Reshaping an antibody Fv against a Corynebacterium XRE family regulator

The starting design is an antibody Fv with no reliably predicted position on its target, an XRE family transcriptional regulator from Corynebacterium. All structures and binding effects here come from computation, not experiment.

Target: MKNARECNSGRFLLSLNEIDLVKRRHKISTITELEGITGITRKTWREALATREPKPAVLQALAGLGARPNRVLVADDLQQAVA

Starting design: VH: EVQLQQSGAELVRAGSSVKMSCKASGYSFIYRDMNWVKQRPGQGLEWIGYIVPYKDKTKYNEKFKGKTTLTVDKSSSTAYMQLRSLTSEDSAVYFCAREFDWTPYESFDYWGQGTTLTVSS VL: DIQMTQTTSSLSASLGDRVTISCRASQDIGIYLNWYQQKPDGTVKLLIYYASRLQSGVPSRFSGSGSGTDYSLTISNLEQEDIATYFCQQTKGDLYTFGGGTKLEIK

Co-folded model of the target and the binder:
Amino acid sequence: MKNARECNSGRFLLSLNEIDLVKRRHKISTITELEGITGITRKTWREALATREPKPAVLQALAGLGARPNRVLVADDLQQAVA
Amino acid sequence: EVQLQQSGAELVRAGSSVKMSCKASGYSFIYRDMNWVKQRPGQGLEWIGYIVPYKDKTKYNEKFKGKTTLTVDKSSSTAYMQLRSLTSEDSAVYFCAREFDWTPYESFDYWGQGTTLTVSS
Amino acid sequence: DIQMTQTTSSLSASLGDRVTISCRASQDIGIYLNWYQQKPDGTVKLLIYYASRLQSGVPSRFSGSGSGTDYSLTISNLEQEDIATYFCQQTKGDLYTFGGGTKLEIK
Repeated sequence: MKNARECNSGRFLLSLNEIDLVKRRHKISTITELEGITGITRKTWREALATREPKPAVLQALAGLGARPNRVLVADDLQQAVA
Repeated sequence: EVQLQQSGAELVRAGSSVKMSCKASGYSFIYRDMNWVKQRPGQGLEWIGYIVPYKDKTKYNEKFKGKTTLTVDKSSSTAYMQLRSLTSEDSAVYFCAREFDWTPYESFDYWGQGTTLTVSS
Repeated sequence: DIQMTQTTSSLSASLGDRVTISCRASQDIGIYLNWYQQKPDGTVKLLIYYASRLQSGVPSRFSGSGSGTDYSLTISNLEQEDIATYFCQQTKGDLYTFGGGTKLEIK
């Protein structure tokens, strides 16, 4: 199946596992609550969680909530957890 | 346990207004959207809009903007929907439905029992 | 605006059957697709979110599949309690729209 996808190994995605840990640590139960706490809109959070695209504003918000820099991103070829 | 208890059936005259309620319990009311859905007999479901209680912000289906007003009372954890200038087209069952905000996508995980509105001439 | 179409409005099947209910979107909605069950008494439950994720407490005989514009809800080993009307819903757009519903009856 995977044979010629060199470019995929150079792309990083948001770690849903790290985002989940941040949510539990802060007892955040909803995306709406994330908006209230971070000022990042629900639309932006939903897009980030759906696409896992690591937009700078989302990364900054996650850093402010204590996301670990070495865990907040994963390589595309190794992580496809969003269903 | 999450519950959405809606107000009782309404029989009203055409041209008047009605305000129905949805009392929430068992969860943090202010951080979950409350959606409203219309179901006419023999027809499908039609999304009316939502209200975000913590900042009192609303979003409406354009079809319903002139027809409806969504409000909340945070202290009683109650959402309200007012329908104005009633016609027979407004006769329906109206549901409130809570946002399931566990995923990146909107879904409605708990629904009220529905309020039946009958508009008479 | 995104229209959702369930072309089959009513479906009859036997206990134990495998039933598939289809839903088509007028444009690509990705995985922004939910399935709801409305029982004859009018009560509504979320079955599937994220196109294929099973809601807590929903039996594993229910499954969702599809992407792009074509989606399916499958019920394996049909049971009496599955008599209901099934609705798909998209939330990709600003206007959340439902399919017309598919009423499932047991023969």

HC and LC mark the binder's heavy and light chains, each numbered sequentially. Every design is built on and compared with the best so far, called the working design.

Design 1 makes HC Pro104→Glu in CDR-H3, where the proline has no dependable contacts. Would this variant bind more weakly than the start, or more strongly?

Result: Weaker, the prediction says. The Fv still finds no settled position, so contacts offer no explanation. The start remains the working design.

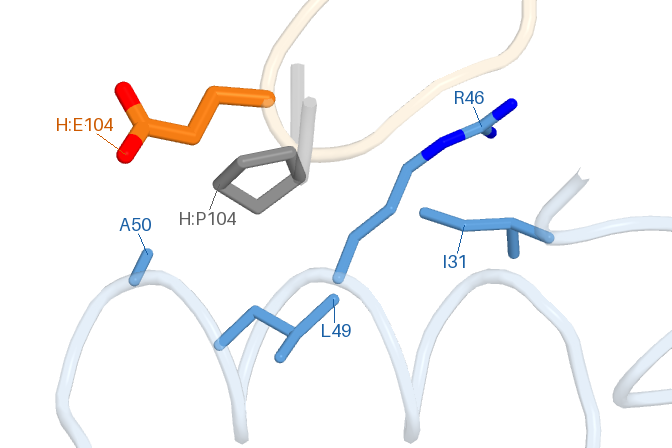
HC Pro104→Glu with target Ile31, Arg46, Leu49 and Ala50; close-ups show old side chains in gray, new ones in orange and target residues in blue. Here and below, any dashes link polar atoms that lie close in one sampled model; the text counts only contacts that most of the models share.

Design 2 makes HC Glu106→Arg, reversing the charge of a CDR-H3 residue that also has no known partner. Which way does affinity move?

Result: Upward, as computed, and the change is kept. A credible pose appears, with HC Arg106 against target Arg46 and near target Arg42. Like charges normally repel, so these contacts do not readily explain the gain.

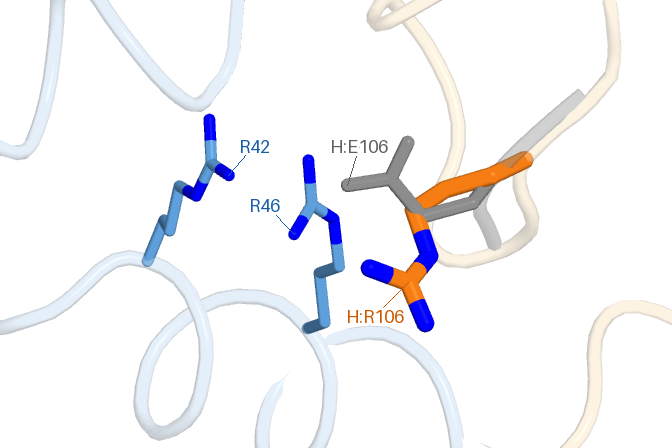
HC Glu106→Arg with target Arg42 and Arg46.

Design 3 makes HC Asp101→Tyr + HC Thr103→Ile in CDR-H3. The aspartate packs on target Thr30 and Ile31, hydrogen-bonds to Ile31 and Thr32, and forms a salt bridge with Arg46. The threonine grazes target Ile31. Gain, loss or no change?

Result: A large predicted loss, and the pose becomes uncertain. Removing the aspartate's polar network is a plausible cause, but neither change is tested alone.

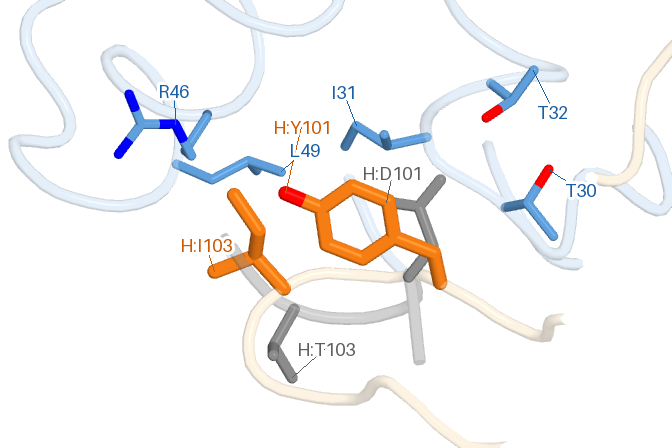
HC Asp101→Tyr + HC Thr103→Ile with target Thr30, Ile31, Thr32, Arg46 and Leu49.

Design 4 makes HC Tyr50→His in CDR-H2, where the tyrosine only brushes target Arg42. How does this alter binding?

Result: It leaves predicted binding about as is. Histidine brushes the same arginine, suggesting that so light a contact accepts either ring. The tyrosine stays.

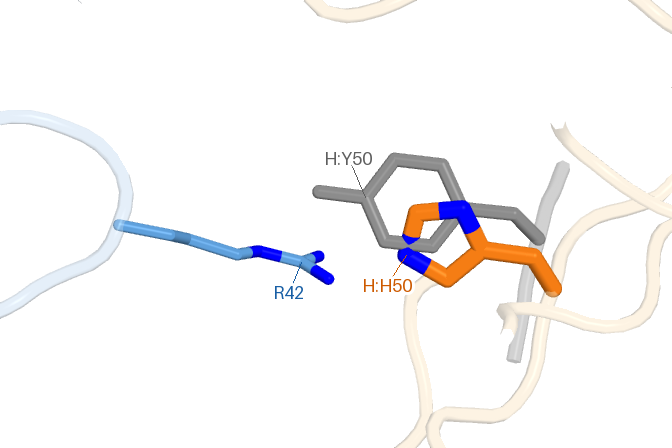
HC Tyr50→His with target Arg42.

Design 5 makes LC Ile31→Arg at a CDR-L1 position with no lasting target contact. What is the binding verdict?

Result: Very favorable, with much stronger predicted binding, and the change is kept. The arginine makes no lasting contact either, but HC Trp102 gains packing on target Asp20 and a backbone hydrogen bond to Lys23. The effect seems indirect, and its route is unclear.

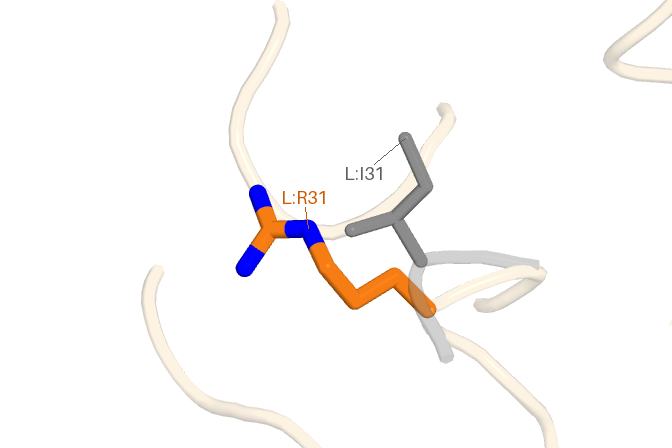
LC Ile31→Arg, with no target residue near enough to draw.

Design 6 makes HC Arg32→His + HC Trp102→Thr. The CDR-H1 arginine rests on target Thr30. The CDR-H3 tryptophan lies against target Asp20, Lys23, Arg24 and Ser29, and makes that backbone bond to Lys23. Is binding weaker or stronger?

Result: Weaker, by the prediction, so the pair is dropped. Histidine keeps the contact, but threonine only skims target Ser29, Thr30 and Ile31. HC Tyr54 and HC Phe100 gain packing, while HC Tyr31 and HC Asp101 lose contacts around target Thr30 and Thr32. That looser hold may explain the loss, though neither change can be singled out.

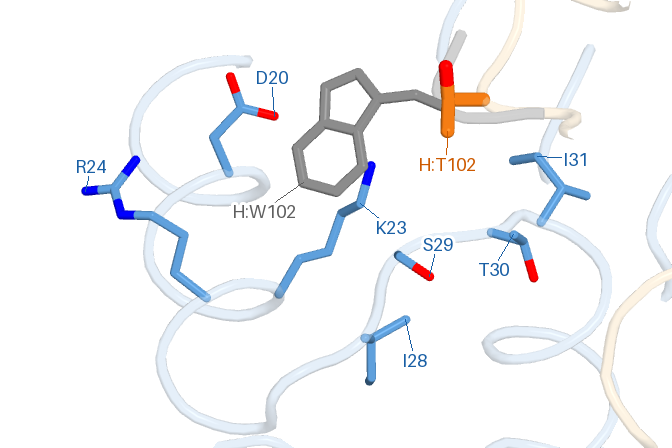
HC Trp102→Thr with target residues including Asp20, Lys23, Arg24 and Ser29.

Design 7 makes HC Arg32→His + HC Phe100→Asp. The arginine packs on target Thr30, while the CDR-H3 phenylalanine has no regular partner on the target. In which direction does affinity go?

Result: Upward in the model, and both changes are kept. Histidine barely reaches target Thr30, and the aspartate makes no steady contact. Elsewhere, HC Glu99 gains a salt bridge with target Arg46, HC Val52 packs on target Arg42, and HC Tyr31 trades a backbone bond to target Thr30 for packing. HC Trp102 loses its links to target Asp20 and Lys23. The pair may help by seating the loops closer to the target's arginines.

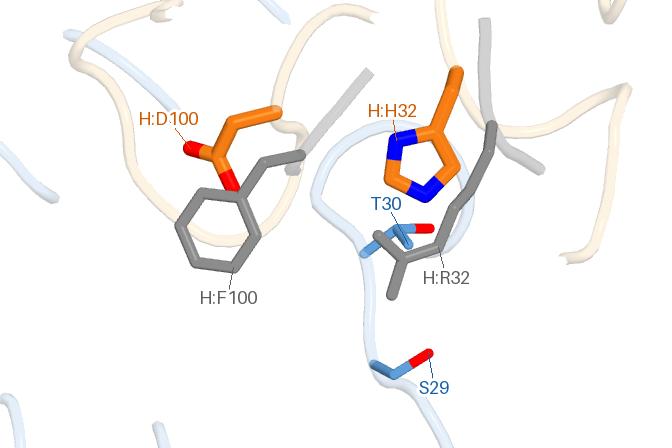
HC Arg32→His + HC Phe100→Asp with target Ser29 and Thr30.

Design 8 makes HC Tyr31→Phe, removing the hydroxyl from a CDR-H1 ring that lies on target Thr30, Thr32 and Glu33. Is this a gain, a loss or neither?

Result: No real change is predicted, so tyrosine stays. Phenylalanine covers the same residues and adds a backbone hydrogen bond to target Thr32. The hydroxyl appears dispensable.

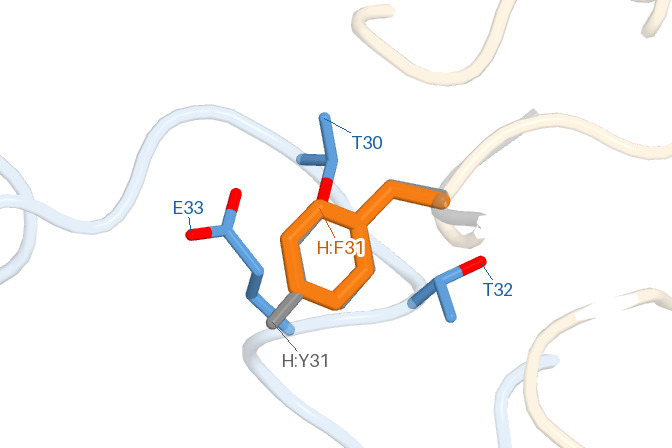
HC Tyr31→Phe with target Thr30, Thr32 and Glu33.

Design 9 makes HC Arg106→Gly + LC Tyr32→Phe. The arginine leans on target Arg46 near Arg42, and the CDR-L1 tyrosine just reaches target Ala50. What happens to binding?

Result: Predicted binding erodes badly, and no reliable pose remains. Glycine removes a whole side chain and may loosen CDR-H3, but the LC change could also contribute.

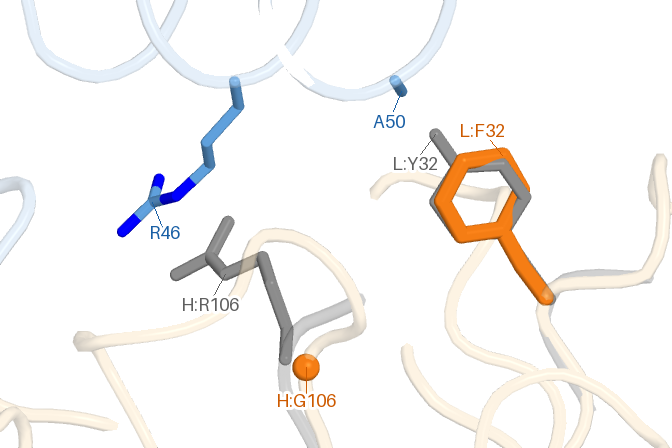
HC Arg106→Gly + LC Tyr32→Phe, laid onto the earlier design's pose, with target Arg46 and Ala50.

Design 10 makes HC Arg106→Gln, putting a neutral residue where the arginine sits by target Arg42 and Arg46. What is the verdict?

Result: Strongly unfavorable in the prediction. Glutamine still packs on target Arg46, but HC Trp102 loses a hydrogen bond to the backbone of target Ser29. The arginine apparently supplies something that outweighs any repulsion.

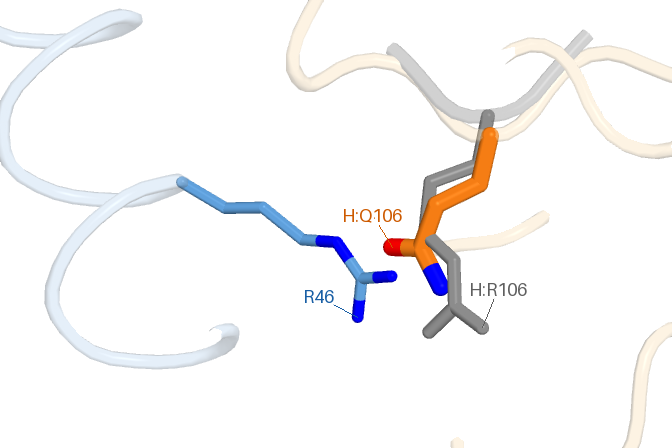
HC Arg106→Gln with target Arg46.

Design 11 makes HC Pro104→Thr. The proline now nestles against Arg46, Leu49 and Ala50 on a target helix. Would the variant bind more weakly or more strongly?

Result: Much more weakly, as modelled. Threonine touches only target Arg46. Some contacts form near target Thr30 and Lys23, but the HC Glu99 salt bridge and the packing of HC Val52 and HC Tyr31 on target Arg42 and Thr30, respectively, disappear. Proline's rigid, nonpolar ring probably shapes the loop and suits this patch, which would also fit the poorer result with glutamate.

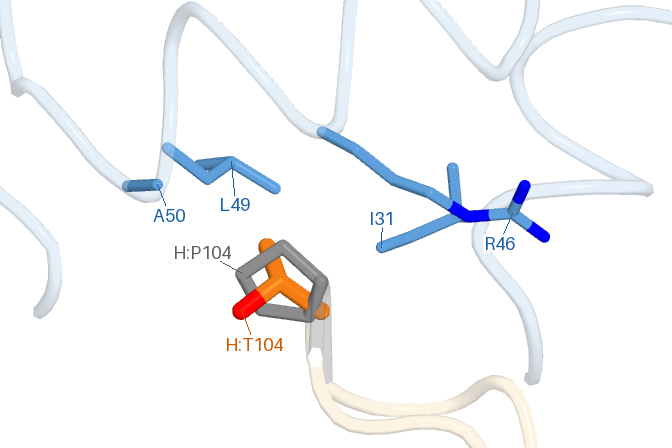
HC Pro104→Thr with target Ile31, Arg46, Leu49 and Ala50.

Design 12 makes HC Tyr31→Glu, replacing the ring over target Thr30, Thr32 and Glu33 with an acid. Where does affinity go?

Result: Sharply downward in the calculation, with no trustworthy pose. Since phenylalanine is tolerated, the likely causes are lost ring packing and a negative charge beside target Glu33.

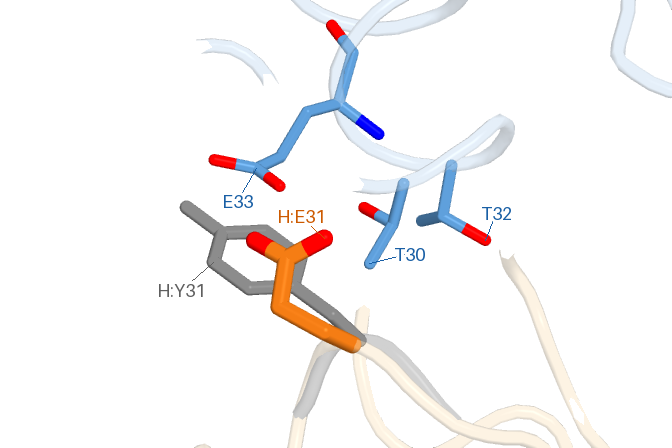
HC Tyr31→Glu, laid onto the earlier design's pose, with target Thr30, Thr32 and Glu33.

Design 13 makes HC Trp102→Thr alone. In the working design, the tryptophan packs on target Ser29 and hydrogen-bonds to its backbone. Gain, loss or no change?

Result: A predicted gain, and the change is kept. Threonine lightly touches target Lys23, Ser29 and Thr30, and HC His32 now packs on target Thr30. With the tryptophan's wider contacts already gone, a smaller residue may let the loops settle. This design differs from design 6 only by HC Phe100→Asp, so the aspartate earns credit in this setting.

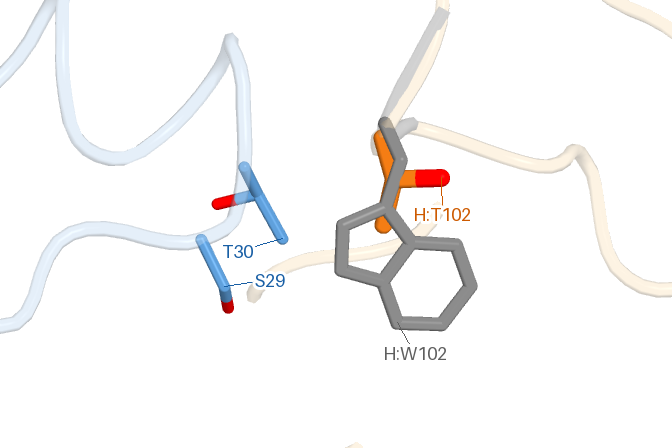
HC Trp102→Thr with target Ser29 and Thr30.

Design 14 makes HC Arg106→Asp, reversing the positive charge beside target Arg42 and Arg46. How does binding respond?

Result: It is predicted to weaken greatly, although the aspartate forms a salt bridge with target Arg46. One attractive pair does not ensure a better interface. Perhaps another acid is unwelcome in a loop already holding HC Glu99, Asp100 and Asp101.

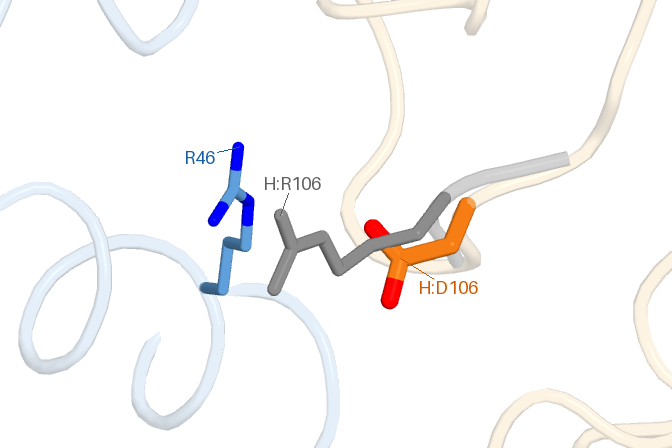
HC Arg106→Asp with target Arg46.

Design 15 makes HC Arg106→Trp, offering a large ring where the arginine packs on target Arg46. What is the verdict on binding?

Result: Highly unfavorable, as computed. Tryptophan keeps that packing, and HC Asp101 gains contact with target Thr32, so contacts do not explain the loss. Every alternative tried here lacks arginine's positive charge, which may help organize the acidic CDR-H3.

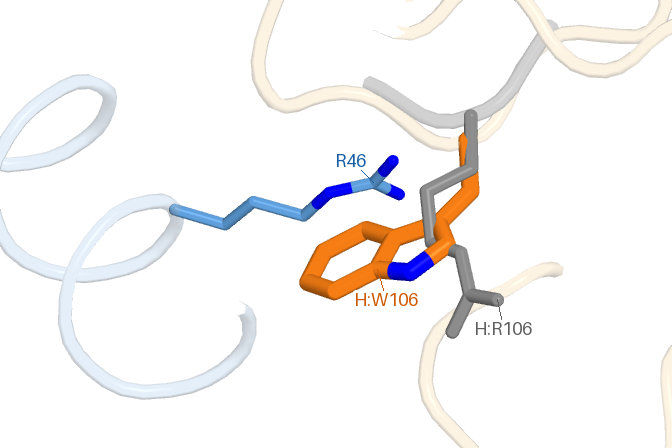
HC Arg106→Trp with target Arg46.

Design 16 makes HC Val52→Ile, enlarging a CDR-H2 side chain that rests on target Arg42. Is binding weaker or stronger?

Result: Probably neither; the predictions are roughly equal, and valine stays. Isoleucine packs similarly, while HC Lys55 comes near the like-charged target Arg42. The extra carbon seems to add little.

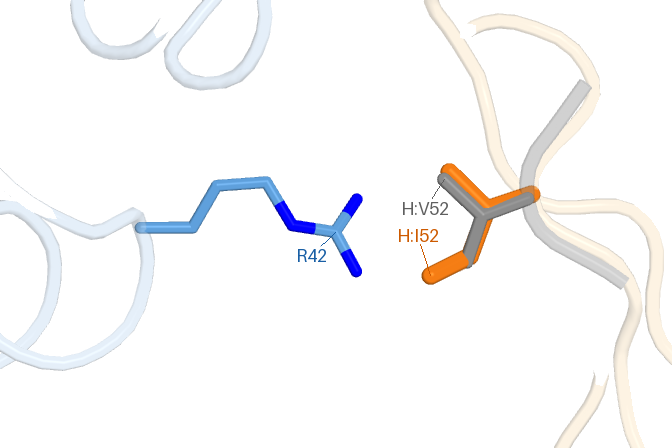
HC Val52→Ile with target Arg42.

The best overall is design 13, carrying HC Arg32→His + HC Phe100→Asp + HC Trp102→Thr + HC Glu106→Arg + LC Ile31→Arg. It has a confidently modelled interface and is predicted to bind far better than the start.

Final design: VH: EVQLQQSGAELVRAGSSVKMSCKASGYSFIYHDMNWVKQRPGQGLEWIGYIVPYKDKTKYNEKFKGKTTLTVDKSSSTAYMQLRSLTSEDSAVYFCAREDDTTPYRSFDYWGQGTTLTVSS VL: DIQMTQTTSSLSASLGDRVTISCRASQDIGRYLNWYQQKPDGTVKLLIYYASRLQSGVPSRFSGSGSGTDYSLTISNLEQEDIATYFCQQTKGDLYTFGGGTKLEIK

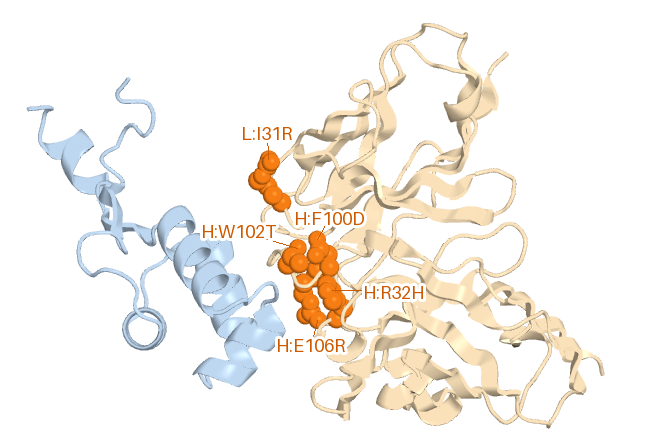
The final complex, with the target in pale blue, the binder in pale orange and side chains that differ from the start as orange spheres.

The predictions favor a heavy-chain interface that meets the target's arginines with acids: HC Asp33 for Arg42, and HC Glu99 and Asp101 for Arg46. HC Asp101 also hydrogen-bonds to target Ile31 and Thr32, while HC Lys55 pairs with target Glu35. Of these binder residues, only Asp101 is varied, and never alone.

For packing, they favor an aromatic ring at HC 31 over target Thr30, Thr32 and Glu33, and proline at HC 104 against target Arg46, Leu49 and Ala50. Valine or isoleucine serves at HC 52, and tyrosine or histidine at HC 50. In the final pose, HC Tyr54 also covers target Thr32 and Gly36, and HC Tyr105 rests on target Ala50.

They also favor arginine at HC 106, despite its positive neighbors, and at LC 31, despite its lack of steady contact. A small threonine at HC 102 is preferred with HC His32 and Asp100 in place. They count against an acid at HC 31, glutamate or threonine at HC 104, and acidic, neutral polar or aromatic replacements for HC Arg106.